Nanobody mutants against a streptococcal ABC transporter

A tyrosine stands out from a helical surface of the target, an ABC transporter from Streptococcus, and all three CDR loops of the starting nanobody meet around its ring. The target sequence may represent a single domain of the protein.

Target: MIEDVIDAINGLIYLIEKFKINGLQVQVDYLKHLEQELRENSVPDLTTRQKMTIYNQLFPPRGGLSDINYWTNDFESRKQINEQLNTLKTVISDYLLLD

Starting nanobody: EVQLVESGGRLVRTGGSLRLSCAASGRIGVIIVTGWFRQAPGKEREVVAAINTIDGDTWHADFVKGRFTISRDNAKNTVYLQMNSLKPEDTAVYYCAAGVPTPSGYRFSDWGQGTQVTVSS

Modelled complex:
């Protein structure tokens, strides 16, 4: 539902900022704006074209959330955090790509 | 798509101890924070304790500080509430909830069914 997407946005921003994942400030700004729009606007859902516009900003062919990755020497932390990043971004991309 | 199952609630005497468990399954990668809430008959649900599953930071409400301890076992995807020095006023249904941090605090969107704790005189 929309609340799952809002939660995924907040979780992803938290991880990006907690682990200082570089190169994503544009995407974080878009994520914050999207979260606010979804939280405040309950009736008109985004159109397919609006979703695709947002998708292309968040998931460009190179960079952005498409290439999001956390590196650390500790294998278990690296695995856990990257699995969470992938799960959270997938909730968001599924919402934006499906209508 | 996250399922939370509480267990461990039962009848105990004043001064006794219990450990509650909250097992998570499904799409658990979305969970950043897990909390315990309780609701006594005729009262509003209130937060008891919370744990950030990423860094292990914990928070406990003042009315349980020193008596209850939240903890986690990441390998089992399970969060515990150790309850000591139980009092009759701790009688409630205890709920596990999962969620994420937000700029204003925490948002809990997934809830278990609850487990009854009854503390007798």
């Amino acid at each position: 539902m929309i609340e799952d997407v809002i939660d995924a946005i907040n979780g992803l921003i938290y991880l990006i900022e907690k682990f200082k994942i570089n190169g994503l400030q544009v995407q974080v700004d878009y994520l914050k704006h999207l979260e606010q729009e979804l939280r405040e606007n309950s009736v008109p859902d985004l159109t397919t074209r609006q979703k695709m516009t947002i998708y292309n900003q968040l998931f460009p062919p190179r960079g952005g959330l498409s290439d999001i990755n956390y590196w650390t020497n500790d294998f278990e932390s690296r695995k856990q955090i990257n699995e969470q990043l992938n799960t959270l971004k997938t909730v968001i991309s599924d919402y934006l790509l499906l209508d | 798509e996250v399922q939370l199952v509480e267990s461990g609630g039962r009848l105990v005497r004043t001064g006794g101890s219990l450990r509650l468990s909250c097992a998570a399954s499904g799409r658990i990668g979305v969970i950043i924070v897990t909390g315990w809430f309780r609701q006594a008959p005729g009262k509003e649900r209130e937060v008891v304790a919370a744990i950030n599953t990423i860094d292990g930071d914990t928070w406990h409400a003042d009315f349980v500080k020193g008596r209850f301890t939240i903890s986690r076992d990441n390998a089992k995807n399970t969060v515990y509430l150790q309850m000591n020095s139980l009092k009759p006023e701790d009688t409630a249904v205890y709920y596990c909830a999962a969620g994420v941090p937000t700029p204003s605090g925490y948002r809990f969107s997934d809830w278990g069914q609850g487990t009854q704790v009854t503390v007798s005189s």

All structures and binding changes here come from a model's predictions of each mutant's interface, not from measurement. Residues are numbered sequentially along each chain, not by an antibody scheme.

At the start, the binder's CDR1 and CDR2 cover the target's Tyr14 and its nonpolar neighbors Leu15 and Phe19, while CDR3 extends to the target's acidic Asp7. Each mutant is made from, and compared with, the best nanobody so far, called the parent sequence.

1. R107K, in CDR3, is computed to be unfavorable. The binder's Arg107 forms a salt bridge with target Asp7, whereas the shorter lysine only grazes it. Binder Pro101 gains packing on target Asn10 and Gly11, but the binder loses hydrogen bonds from Ser109 to Asp7 and from the Ile31 backbone to Gln84, as well as Thr102's contact with Asn10. The parent sequence stays.

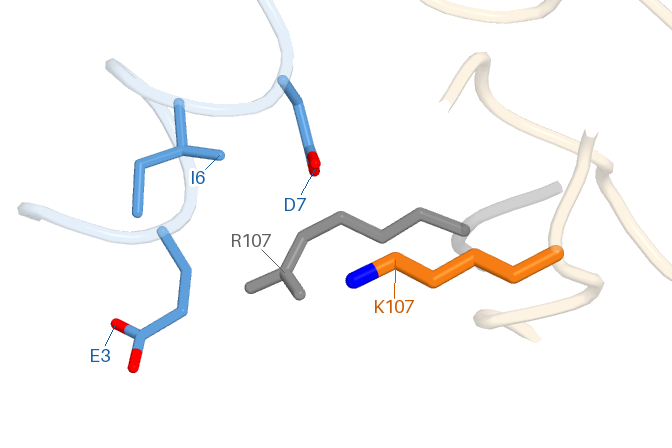
R107K near target Glu3, Ile6 and Asp7, with the old side chain gray, the new one orange and target residues blue. In every panel, a dashed line is a polar contact in that particular model; a bond that most other predictions lack is treated as absent in the text.

2. The CDR1 mutation I32L is computed to be favorable. Isoleucine and leucine both rest against target Gly11, Tyr14 and Leu15, so the contacts alone do not explain the gain. Moving the branch away from the backbone may let the same nonpolar volume fit the helix better. This mutant becomes the parent sequence.

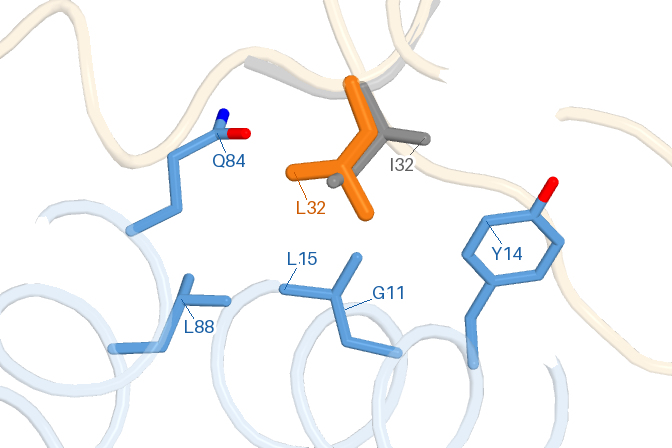
I32L among target Gly11, Tyr14, Leu15, Gln84 and Leu88.

3. Together, I54L in CDR2 and T102N in CDR3 are computed to be strongly unfavorable. In the parent sequence, Ile54 sits on target Tyr14, Leu15 and Phe19, and Thr102 on target Asn10. The mutant cannot be placed reliably, and neither mutation can be blamed separately. Both are dropped.

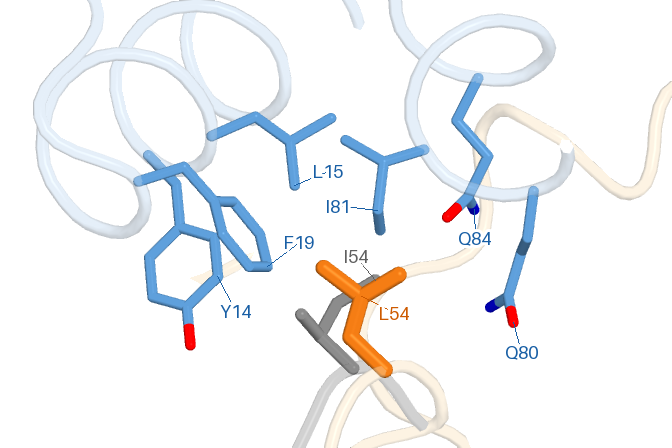
I54L laid onto the parent's pose, beside target Tyr14, Leu15 and Phe19.

4. R107M is computed to be highly unfavorable and is discarded. Arg107 in the current parent sequence pairs with target Glu3 and Asp7 and leans on Ile6. Methionine is long but uncharged, so it cannot form salt bridges. That is a likely cause, although the mutant's own contacts are uncertain.

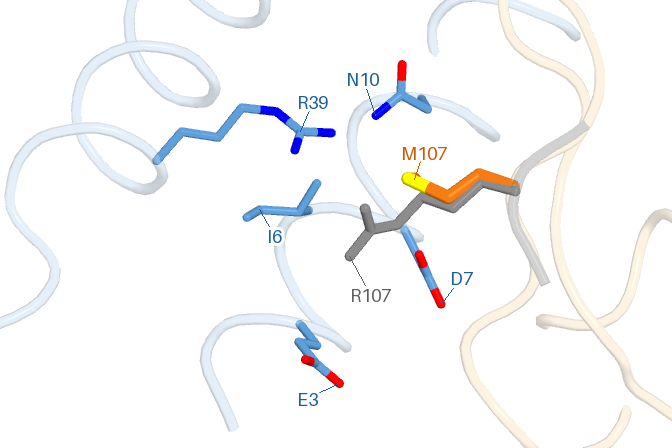
R107M near target Glu3, Ile6, Asp7 and Arg39.

5. For L32W, the computed effect is strongly unfavorable. Binder Leu32 fits against target Gly11, Tyr14 and Leu15, but with tryptophan no dependable binding geometry emerges. The indole is probably too large for the space over the glycine. Leucine is retained.

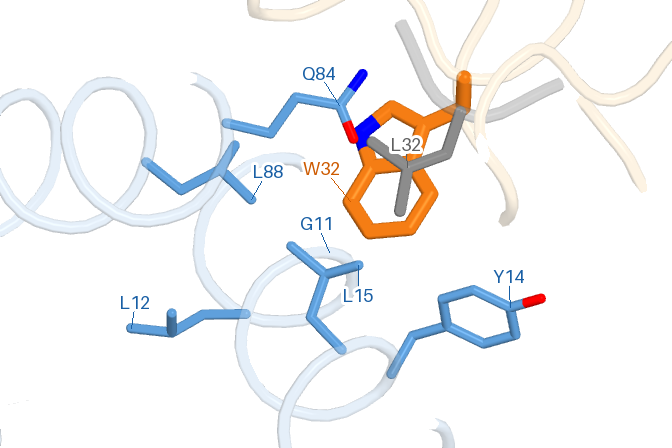
L32W among target Gly11, Tyr14, Leu15 and Leu88.

6. N52D, in CDR2, is computed to be very unfavorable, so asparagine stays. Binder Asn52 hydrogen-bonds to target Tyr14, while the mutant's placement is unresolved. Aspartate has nearly the same shape, suggesting that the cost lies in losing the amide's hydrogen-bond donor or in adding a negative charge.

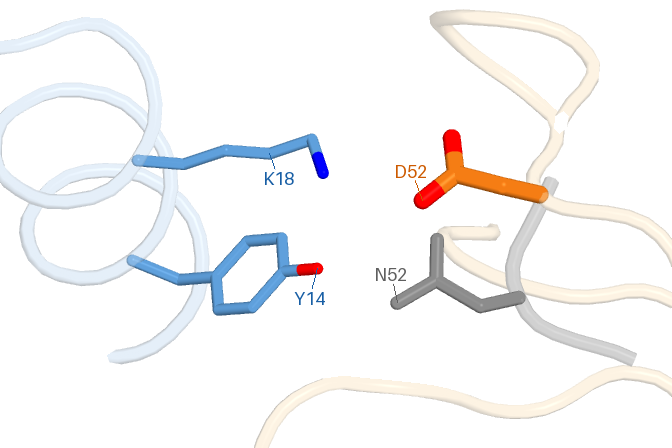
N52D beside target Tyr14 and Lys18.

7. R107K, now made alongside Leu32, is computed to be favorable. Lysine keeps arginine's salt bridges to target Glu3 and Asp7 and packs against those residues in place of Ile6, though it comes near the target's positive Arg39. A close approach of like charges, between binder Asp110 and target Asp7, disappears. The contrast with mutant 1 suggests that the value of lysine depends on how the rest of the binder sits. Lys107 joins the parent sequence.

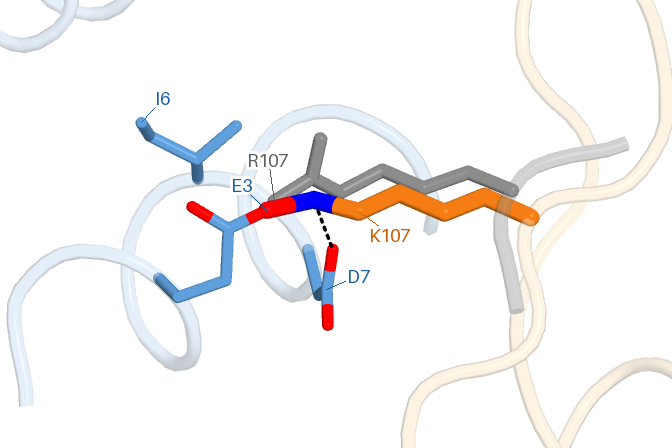
R107K with target Glu3, Ile6 and Asp7.

8. L32F is computed to be strongly unfavorable. Phenylalanine keeps leucine's contacts with target Gly11, Tyr14 and Leu15 and adds Leu88. Other contacts appear, including a hydrogen bond from the binder's Thr53 backbone to target Gln80, but CDR3 loses the packing of Val100, Thr102 and Lys107 on target Gly11, Asn10 and Asp7, respectively. The ring may fit only by shifting its neighbors. The parent sequence is unchanged.

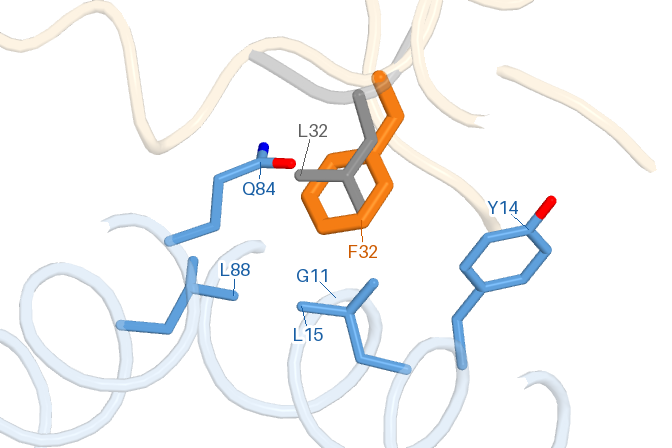
L32F with target Gly11, Tyr14, Leu15 and Leu88.

9. The CDR3 mutation P101F is computed to be highly unfavorable and is not kept. Binder Pro101 lies against target Tyr14, and the mutant yields no trustworthy complex. Phenylalanine adds bulk and removes proline's backbone constraint, either of which could unsettle the loop.

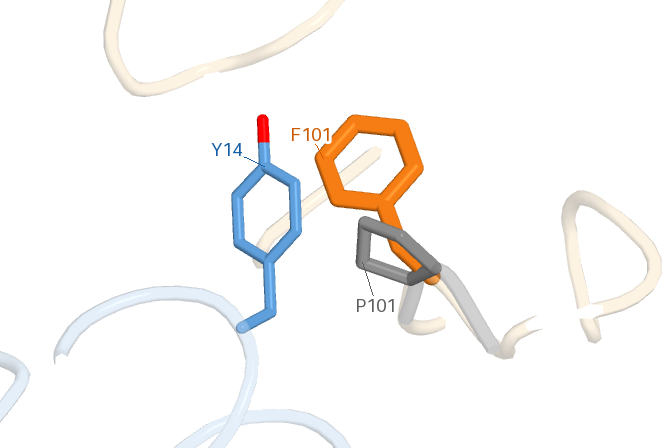
P101F next to target Tyr14.

10. Combining I28R in CDR1 with I54W in CDR2 is computed to be very unfavorable. In the parent sequence, Ile28 only brushes target Gln84, while Ile54 nestles among target Tyr14, Leu15, Phe19 and Ile81. Crowding by tryptophan is plausible, but the mutant's orientation is uncertain and the arginine may also contribute. Neither mutation is carried forward.

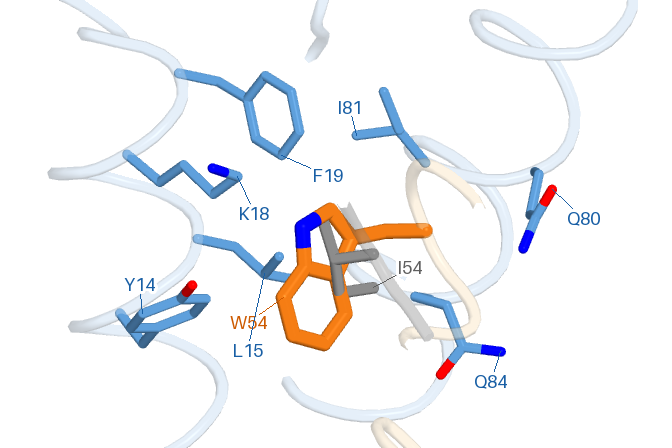
I54W among target Tyr14, Leu15, Phe19 and Ile81.

11. V30M in CDR1 and I54V in CDR2 are jointly computed to be favorable. Where binder Val30 touches target Leu88, the longer Met30 reaches Ala8, Thr87 and Val91. Binder Val54 keeps target Tyr14, Leu15 and Phe19 but releases Ile81. Elsewhere in the binder, Leu32 trades target Tyr14 for Gln84, the Thr53 backbone gains a hydrogen bond to target Gln80, and the Gly29 backbone loses its bond to Gln84. Methionine's nonpolar reach may help, but the mutations are not tested apart. Both enter the parent sequence.

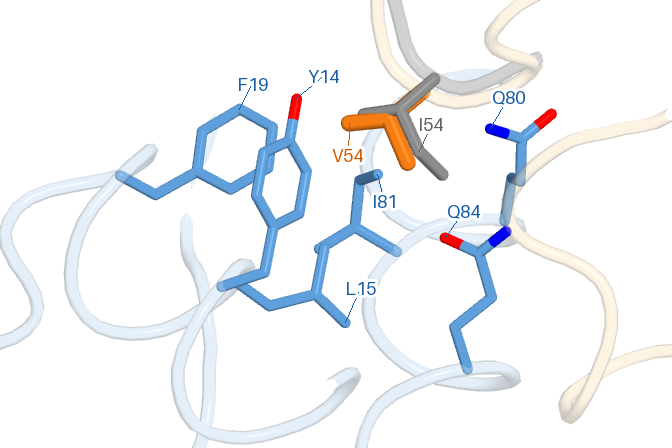
I54V with target Tyr14, Leu15, Phe19 and Ile81.

12. The CDR3 pair K107R and D110Y is computed to be roughly neutral. Arginine preserves lysine's salt bridges to target Glu3 and Asp7, without the packing or the close approach to target Arg39. Binder Asp110 has no consistent partner, whereas Tyr110 hydrogen-bonds to target Asp4. The effects may be small or may cancel, and the parent sequence stands.

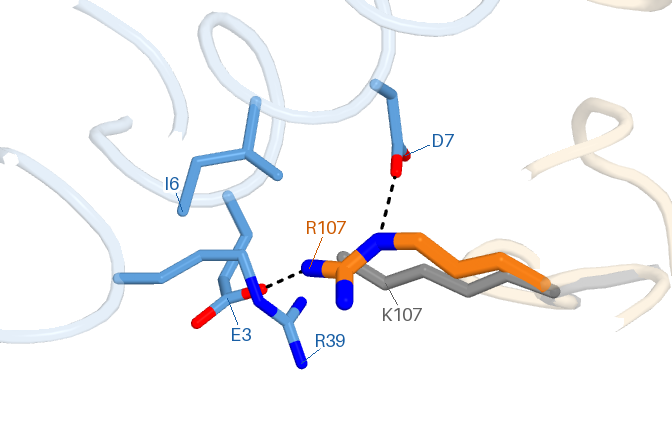
K107R near target Glu3, Ile6, Asp7 and Arg39.

13. G29I, in CDR1, is computed to be strongly unfavorable. Binder Gly29 skims target Glu83, Gln84, Thr87 and Leu88, and isoleucine presses against all but Leu88. However, the binder's Ile31 backbone loses its hydrogen bond to Gln84, Leu32 loses contact with that residue, and Met30 shifts from target Thr87 to Leu88. A bulky side chain here seems to displace the loop, and glycine stays.

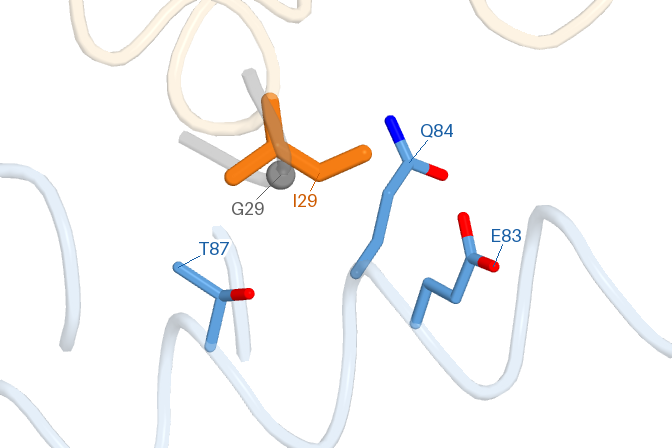
G29I beside target Glu83, Gln84 and Thr87.

14. With L32V, the computed change is highly unfavorable. Leucine spans target Gly11, Leu15 and Gln84, but valine meets only Tyr14. Binder Val54 and Val100 also lose their packing on target Tyr14 and Gly11, respectively, despite gains elsewhere such as the Gly29 backbone's restored bond to target Gln84. Valine is probably too short to stand in for leucine, which remains.

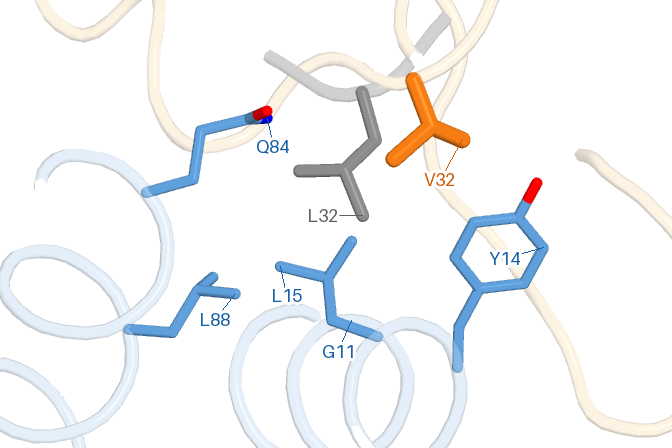
L32V among target Gly11, Tyr14, Leu15 and Gln84.

15. The mutant carrying D55Y in CDR2 and V100Y in CDR3 is computed to be very unfavorable and is set aside. In the parent sequence, Asp55 forms a salt bridge with target Lys18, and Val100 lies against target Asp7 and Gly11. No reliable arrangement is found for the mutant. Loss of the charge pair, crowding at the helix, or both could be responsible.

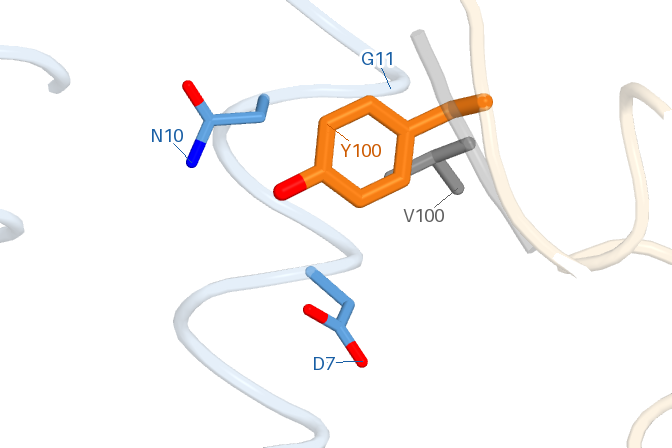
V100Y near target Asp7, Asn10 and Gly11.

16. L32T is computed to be strongly unfavorable. Like valine, threonine exchanges target Gly11, Leu15 and Gln84 for Tyr14 alone. Binder Met30 gains target Asp7, but binder Val54, Val100 and Thr102 lose packing on target Tyr14, Gly11 and Asn10, respectively. Short reach is again a likely cause, perhaps compounded by a hydroxyl in a largely nonpolar site. Leucine is kept.

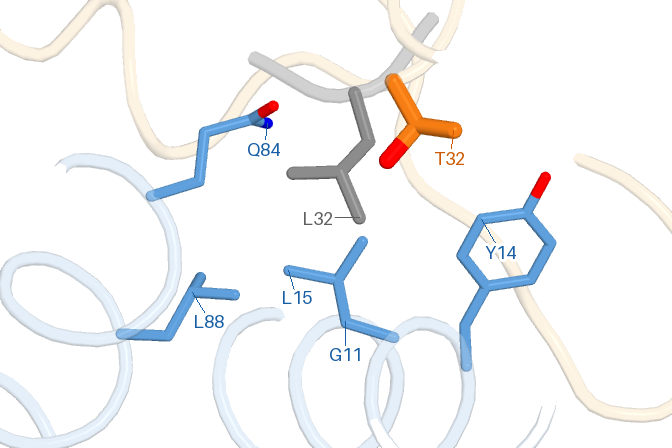
L32T with target Gly11, Tyr14, Leu15 and Gln84.

The best design overall is mutant 11, which carries V30M, I32L, I54V and R107K. Its interface is confidently modelled and is computed to be far more favorable than that of the starting nanobody.

Final nanobody: EVQLVESGGRLVRTGGSLRLSCAASGRIGMILVTGWFRQAPGKEREVVAAINTVDGDTWHADFVKGRFTISRDNAKNTVYLQMNSLKPEDTAVYYCAAGVPTPSGYKFSDWGQGTQVTVSS

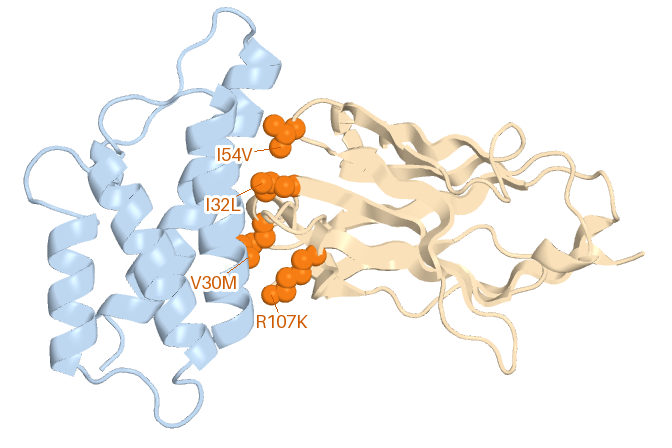
The final complex, with the target pale blue, the binder pale orange and side chains that differ from the start as orange spheres.

Against this target, the predictions favor medium-sized aliphatic side chains over its Gly11, Tyr14, Leu15 and Phe19. Binder position 32 prefers leucine, with isoleucine behind it and both aromatic and shorter residues far worse. Valine at 54 does well together with methionine at 30, which reaches target Ala8, Thr87 and Val91. Binder Asn52 and Pro101 are best left in place around the tyrosine.

At the charged edges, the predictions favor a positive residue at binder position 107 facing target Glu3 and Asp7, with the choice of lysine or arginine depending on the surrounding sequence. The best design also retains Asp55 opposite target Lys18, and its Ile31 and Thr53 backbones hydrogen-bond to target Gln84 and Gln80. The changes to avoid are removing the charge at 107, placing an acid at 52, and adding bulk at 29, 32 or 101. Aromatics at 54, 55 and 100 are also suspect, though they appear only in double mutants.